# Minibinder design against a cyanobacterial CopZ zinc binding domain-containing protein

Target (from Cyanophyceae, possibly one domain of the protein): MSDCCTDPLTTAVQSHQHCPRNGAKGKPVPLITLKSLLVPGALAQLNAQQSYRFCASSDCPVVYFGADGQTFEIDRLKVPVFAKDPGPEVPVCYCFDWRRHQLQDPANRHAPDDIAAHIQAKCCGCEVNNPQGRCCLADVQSAIAVSSELSSK

Starting binder: SPSPREIFLVMDPYLELLGSWEAWLEFQRRLREAESPEERIEAAREYLERRGFPEEVFRRVEELIRRH

Predicted starting complex, target first:
């Protein structure tokens, strides 16, 4: 009778949407994204019969977590994850290889327009290139806006 | 031309053969910059052969490229 309100299965169900490490709500990510970006050893552990979510928390090593509580951490990916990596060399747009330091350079203010043109031409592969499995434009524009605010005048 | 997602789906049975992210991204760049189906097919042949994909995978990718 001591733990009638605590059920391991109920706890696991309640954590399906939340990162098992930090409790933050993750966003759904396509299975194809994990298939593309996980290293071969992690691919062997991928469960194609469950859904996965992306953990966006910058201080958390978990990148993907499954409905059953399975996790894949940063070292199980072929690429650094810009939500986790503050460095200048991390991609912000993976499809067209726009890195953080490049977006901070005023000479590259055209980058969002170039990316949008490629998307219009159906050249984007967000689901197989971006760790979040979604379009990079918002993150590119955000990275540019941050650079503009940090500029000394 | 076919999207990176469409091509990836043909390769799905053999994902351990994809190789490095750099090689995969370079392949996507070559597909994007190609000006003809023949250039796309050459890029696909070189990538798939270097990675050791079965000939059947190349033929399916070639067919997909020719449809676009």
């Amino acid at each position: 009778m001591s733990d009638c309100c605590t059920d391991p299965l109920t706890t696991a169900v309640q954590s399906h949407q939340h990162c098992p490490r930090n409790g933050a709500k993750g966003k759904p990510v396509p299975l194809i994204t994990l298939k593309s970006l996980l290293v071969p050893g992690a691919l062997a552990q991928l469960n194609a019969q469950q859904s996965y979510r992306f953990c966006a928390s910058s201080d958390c090593p978990v990148v993907y977590f499954g409905a059953d509580g399975q996790t894949f951490e940063i070292d199980r990916l072929k690429v650094p994850v810009f939500a986790k990596d503050p460095g200048p060399e991390v991609p912000v747009c993976y499809c067209f290889d726009w890195r953080r330091h490049q977006l901070q350079d005023p000479a590259n203010r055209h980058a969002p327009d170039d990316i949008a043109a490629h998307i219009q031409a159906k050249c984007c592969g967000c689901e197989v290139n971006n760790p979040q499995g979604r379009c990079c434009l918002a993150d590119v524009q955000s990275a540019i806006a941050v650079s503009s605010e940090l500029s000394s005048k | 031309s076919p999207s990176p997602r469409e091509i990836f789906l043909v390769m799905d049975p053999y994902l351990e053969l994809l190789g490095s992210w750099e090689a995969w991204l370079e392949f996507q760049r070559r597909l994007r910059e190609a000006e003809s189906p023949e250039e796309r097919i050459e890029a696909a042949r070189e990538y798939l052969e270097r990675r050791g994909f079965p000939e059947e995978v190349f033929r399916r990718v070639e067919e997909l490229i020719r449809r676009h």

The structures and binding effects described here come from computation, and none is a laboratory measurement.

## Helices 1 and 2 and their connecting loop

Q: Round 1 applies F8Y/R32H to the starting binder, the first template (the best design so far). F8, in helix 1, rests against target I32, K35, S36 and V128, and R32, in helix 2, against target F96, H118 and C123. What happens?

A: A large loss is predicted. Y8 adds hydrogen bonds to the backbone of target K35 and S36, while H32 keeps only C123. Burying a hydroxyl or shortening residue 32 could be responsible.

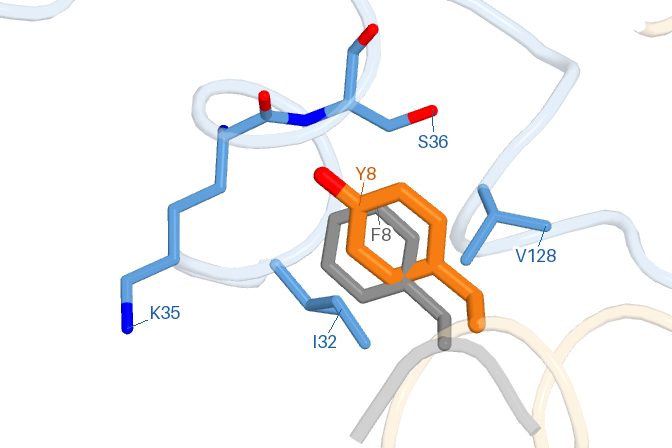
Binder F8Y, with the old side chain gray, the new one orange, and target I32, K35, S36 and V128 blue. Dashes in these pictures mark polar contacts in a single prediction; the text follows the consensus of the predictions, so the two can differ.

Q: Round 2 changes the same contact residues with F8Y/R32D. How does aspartate compare?

A: Again the predicted loss is large. Y8 makes the same hydrogen bonds, D32 trades the arginine's partners for a salt bridge with target K122, and binder P4 leaves target C124. The new polar bonds apparently cannot offset the disruption.

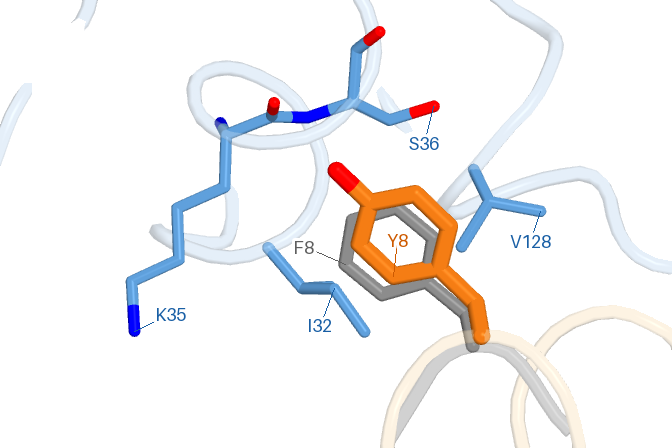
F8Y beside target I32, K35, S36 and V128.

Q: Round 3 tries L15A/L18F in the loop. L15 lies against target K35 and L43, and L18 grazes K35, S36 and K78. What follows?

A: The pair brings a predicted loss. A15 only brushes target L43 and K78, and F18 only K78. Loop packing seems poorer, though neither mutation can be blamed alone.

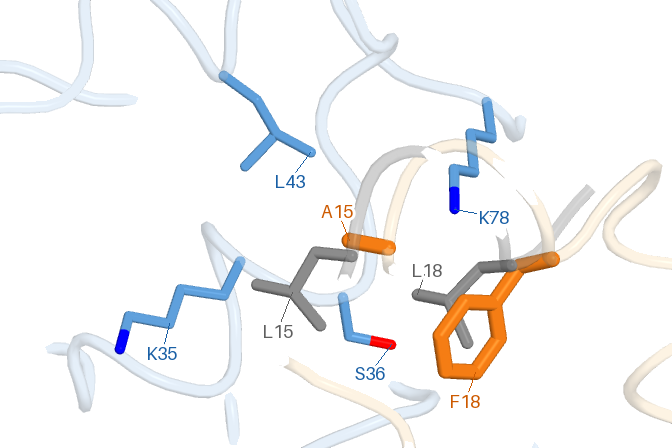
L15A/L18F near target K35, S36, L43 and K78.

Q: Round 4 is L9E/G19A. L9, in helix 1, touches target I32, and the backbone of loop residue G19 hydrogen-bonds to target K78. Does the swap matter?

A: Predicted binding is about unchanged, and the template stays. Both new residues make only glancing contact, but binder L18 takes over the backbone bond to K78, which may compensate.

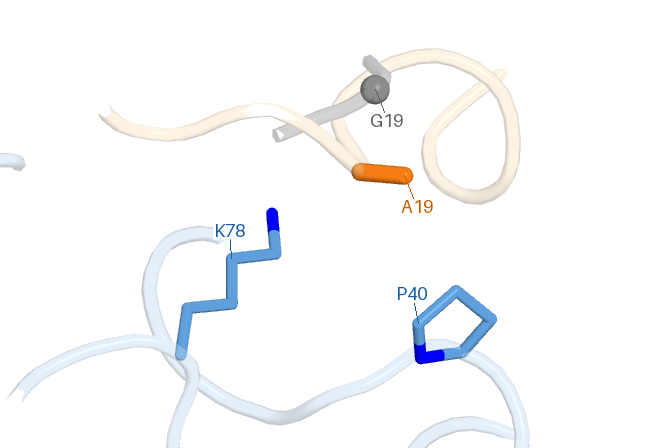
G19A near target P40 and K78.

Q: In round 5, P4A/Q28K replaces a helix 1 proline lying on target C124 and G125 and a helix 2 glutamine hydrogen-bonded to target N129. What is the effect?

A: The result is a large predicted loss. The binder cannot be placed reliably, so there are no new contacts to interpret.

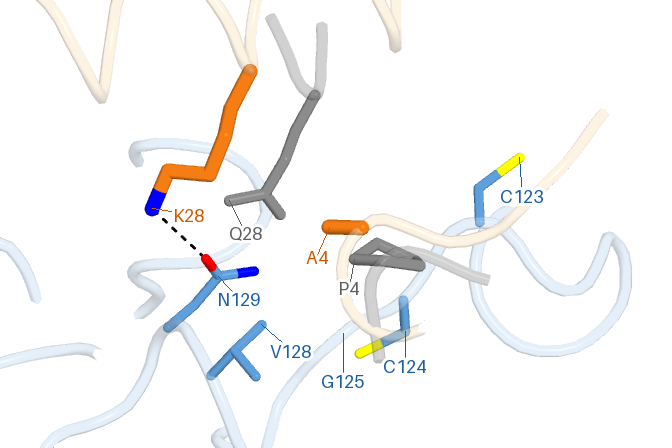
P4A/Q28K with target C123, C124, G125, V128 and N129.

Q: Round 6 introduces D12S/R32N. D12, in helix 1, forms a salt bridge with target K35, and R32 reaches target F96, H118 and C123. How do smaller, neutral residues fare?

A: They give a predicted loss. S12 has no lasting contact, and N32 retains only C123. The missing charge pair and the shorter reach may both contribute.

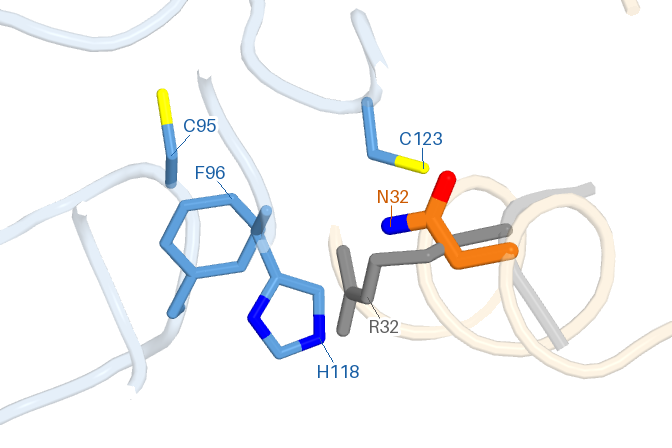
R32N near target C95, F96, H118 and C123.

## The loop and helix 2

Q: Round 7 makes L15Y/Q28L, altering the loop's contact with target K35 and L43 and the hydrogen bond to target N129. What results?

A: A loss is predicted. Y15 extends to target L46, but leucine cannot hydrogen-bond to N129. Binder L9 also leaves target I32, and binder R32 leaves H118 and C123. The extra loop contact probably cannot repay these costs.

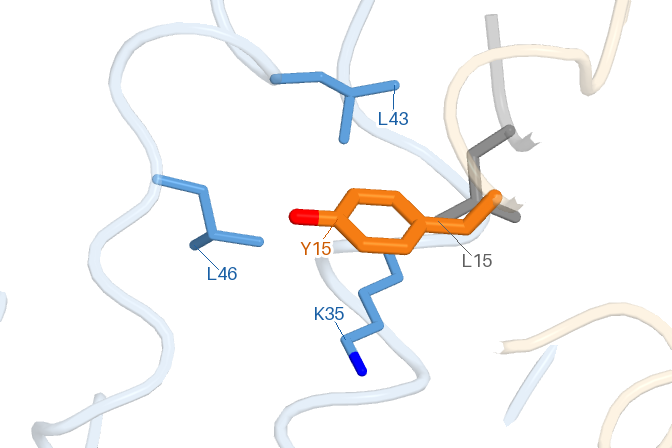
L15Y beside target K35, L43 and L46.

Q: Round 8 tests Q28R alone. Can arginine replace the glutamine that bonds to target N129?

A: It produces a large predicted loss, with no dependable binding orientation. Together with the lysine and leucine rounds, this suggests the site favors glutamine's compact, neutral amide.

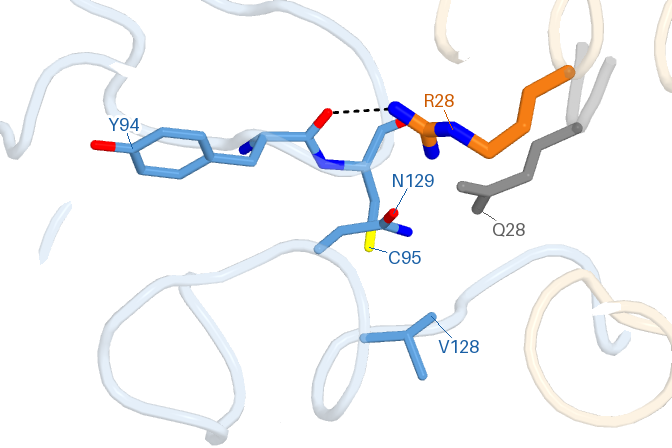
Q28R with target Y94, C95, V128 and N129.

Q: Round 9 is L15I, again at the loop position facing target K35 and L43. What does moving the side chain's branch do?

A: It yields a predicted gain and becomes the template. I15 keeps both partners. Binder L18 settles against target S36, and binder R5 displaces L9 as a partner of target I32. A subtle reseating of the binder may explain the benefit.

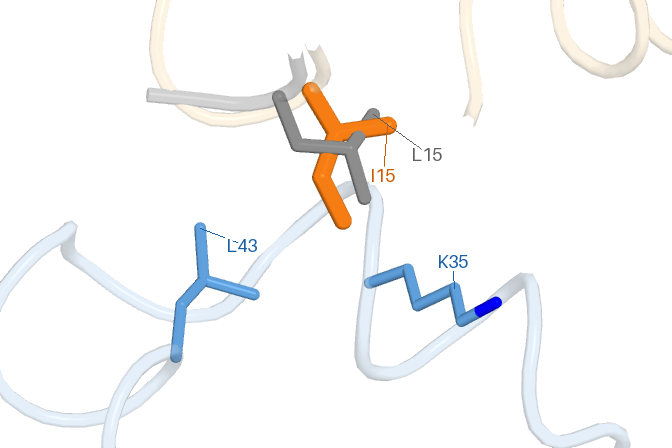
L15I beside target K35 and L43.

Q: Round 10 adds I7V/L25K. I7, in helix 1, has no stable target contact, while L25, in helix 2, lies against target C95 and D97. What is the outcome?

A: Another gain is predicted, and both mutations enter the template. K25 forms a salt bridge with target D97 and a hydrogen bond to the Y94 backbone. Binder W21 shifts from Y94 toward L37, K78 and N129, and binder W24 loses its bond to N129. Lysine plausibly suits the acidic neighbor better than leucine, though V7, still out of contact, may contribute.

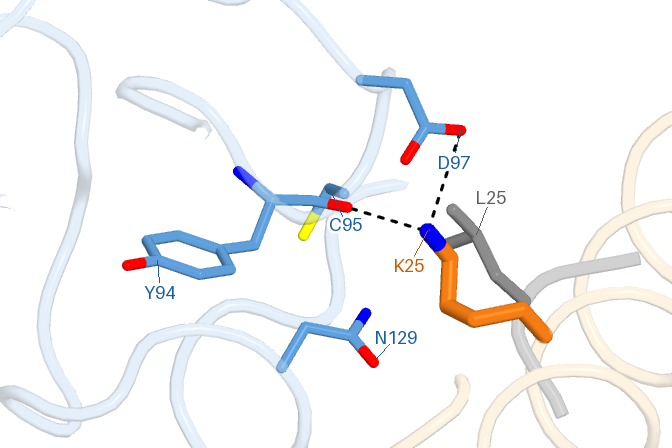
L25K near target Y94, C95, D97 and N129.

## Helix 1 and its surroundings

Q: Round 11 tries P4R by itself, replacing the proline on target C124 and G125. How does it fare?

A: The predicted loss is large, although R4 touches the same residues. Binder R5 leaves target I32, W21 leaves K78, and W24 loses a hydrogen bond to S36. Proline's rigid ring may help set the position of helix 1.

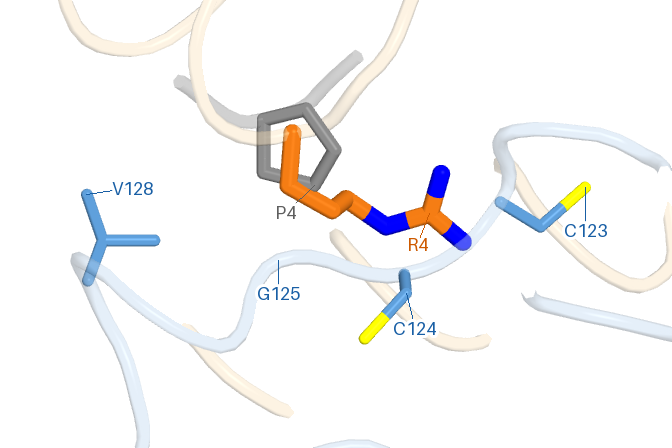
P4R with target C123, C124, G125 and V128.

Q: Round 12 uses P4G/L9K, changing that proline and a leucine that now just skims target I32. What happens?

A: This too is a large predicted loss. G4 merely grazes target V128, and K9 finds no steady partner. Flexible glycine probably supplies neither proline's surface nor its rigidity, but K9 could share the blame.

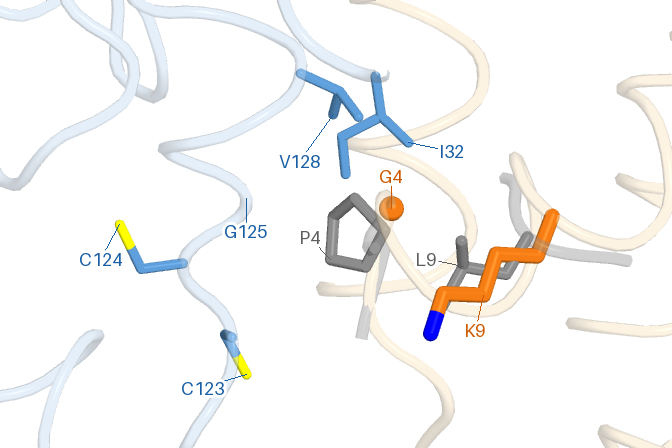
P4G/L9K with target I32, C123, C124, G125 and V128.

Q: Round 13 makes P13D/R50E, in the loop and helix 3. Neither original residue consistently touches the target. What should we expect?

A: The models give a large predicted loss. The new residues also stay clear of the target, and binder W24 loses its bond to target S36. Direct contacts explain little here; the binder's fold or overall charge may be involved.

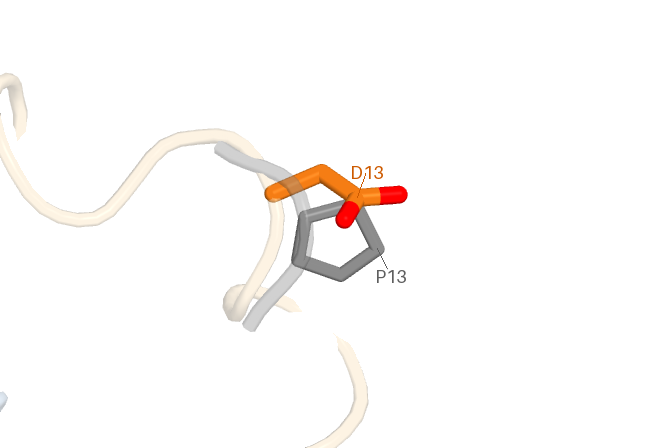
P13D, with no target residue close enough to draw.

Q: Round 14 is S3A/L9I. S3, just before helix 1, lightly touches target K122 and C124, as L9 does target I32. What do these conservative mutations do?

A: They cause a large predicted loss. A3 keeps the light contacts, while binder I9 and R5 both lose target I32. These small shifts hardly explain the result, though serine may cap the helix in a way alanine cannot.

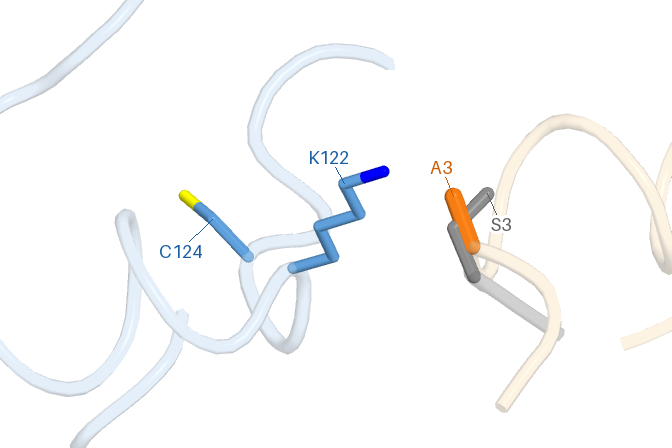
S3A near target K122 and C124.

Q: Round 15 combines S3Y/F8V, changing that serine and the ring against target I32, K35, S36 and V128. What follows?

A: A large loss is predicted. Y3 makes no lasting contact, V8 keeps only I32 and V128, and binder P4 leaves target C124. Valine may underfill the site, and any helix cap would again be gone.

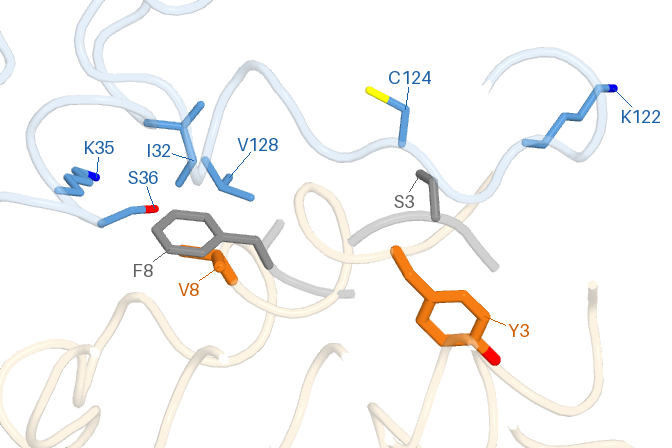
S3Y/F8V with target I32, K35, S36, K122, C124 and V128.

Q: Round 16 tries R5W/F8L. R5, in helix 1, touches target I32 and forms a salt bridge with E127, beside the patch F8 covers. How does this hydrophobic pair perform?

A: It gives a large predicted loss. W5 only skims target E127 and V128, L8 misses K35, and binder P4 again leaves C124. Losing the charge pair and the phenyl ring probably loosens helix 1.

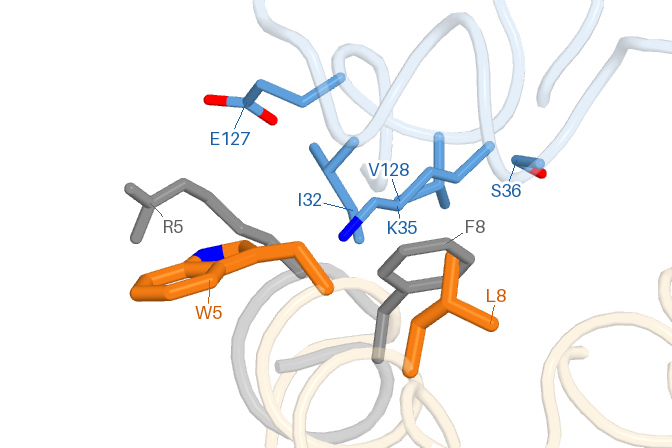
R5W/F8L near target I32, K35, S36, E127 and V128.

## The aromatic contacts and their neighbors

Q: Round 17 introduces I15A/W21F. I15 now rests on target L43, and W21, in helix 2, on target L37, K78, V79 and N129. What does shrinking both do?

A: The pair earns a predicted gain and becomes the template. A15 touches target K35, and F21 exchanges K78 for Y94. Binder W24 trades its bond to S36 for bonds to N129 and the V128 backbone, while binder K25 adds one to the C95 backbone. The smaller ring may let helix 2 seat better. A15 was also part of round 3's predicted loss, so its own role is uncertain.

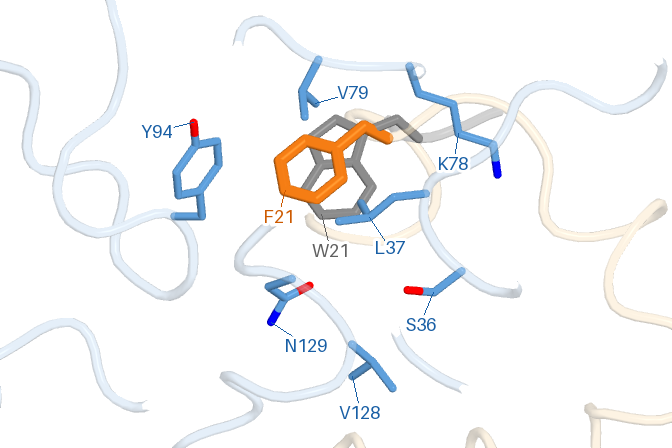
W21F with target S36, L37, K78, V79, Y94, V128 and N129.

Q: Round 18, R5F/F8R, exchanges the arginine paired with target E127 and the ring on target I32, K35, S36 and V128. Are they interchangeable?

A: The exchange is a predicted loss. F5 touches target I32 and E127 without a salt bridge, and R8 bonds to S36 but leaves K35. Binder W24 also loses its V128 bond. Each side chain seems better matched to its original surroundings.

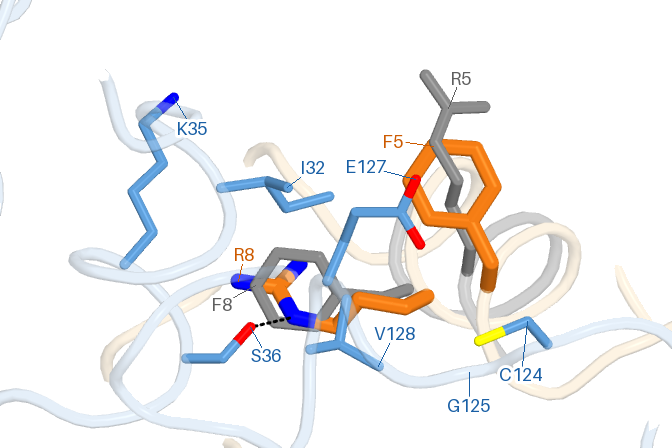
R5F/F8R with target I32, K35, S36, C124, G125, E127 and V128.

Q: Round 19 makes K25T/R32L. K25 bonds to the backbone of target Y94 and C95, and R32 lies on target F96 and C123. What is the effect?

A: Predicted binding hardly moves, so the template is kept. T25 only brushes target N129, while L32 meets H118 and C123. Nonpolar packing may suffice at position 32, or the two mutations may offset each other.

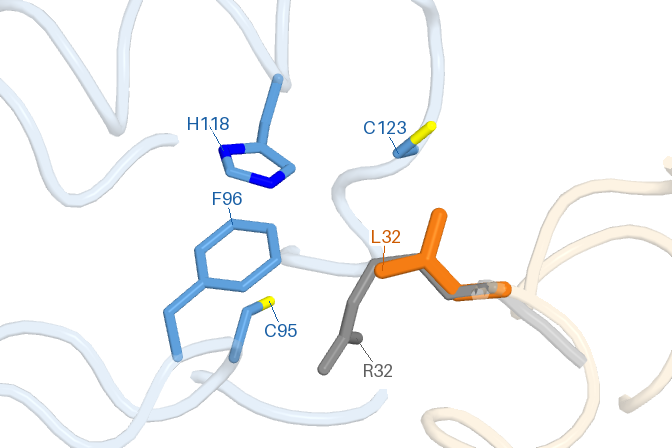
R32L near target C95, F96, H118 and C123.

## The whole interface

The best design comes from round 17 and carries I7V/L15A/W21F/L25K. It shows a large predicted gain over the start, with a confidently modelled interface.

Final binder: SPSPREVFLVMDPYAELLGSFEAWKEFQRRLREAESPEERIEAAREYLERRGFPEEVFRRVEELIRRH

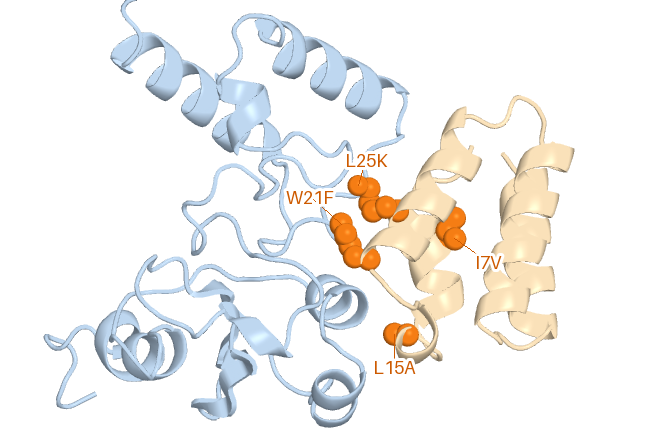
The final complex, with the target pale blue, the binder pale orange and side chains that differ from the start as orange spheres.

On helix 1, the predictions favor rigid P4 against target C124 and G125, positive R5 opposite E127, and negative D12 opposite K35. They also favor F8 on the patch formed by target I32, K35, S36 and V128, although it was never mutated alone. In the loop, they favor a modest nonpolar residue at position 15 and a backbone hydrogen bond to target K78.

On helix 2, they favor F21 against target L37, V79 and Y94, with W24 and Q28 hydrogen-bonding to target N129. Lysine suits position 25 near target Y94, C95 and D97, but is not indispensable. Position 32 appears to need arginine or leucine near target C123.

The predictions argue against replacing P4, putting a positive charge at position 28, or using short polar residues at position 32. They also caution against disturbing S3 or the P13 and R50 pair, despite their marginal or absent contact with the target.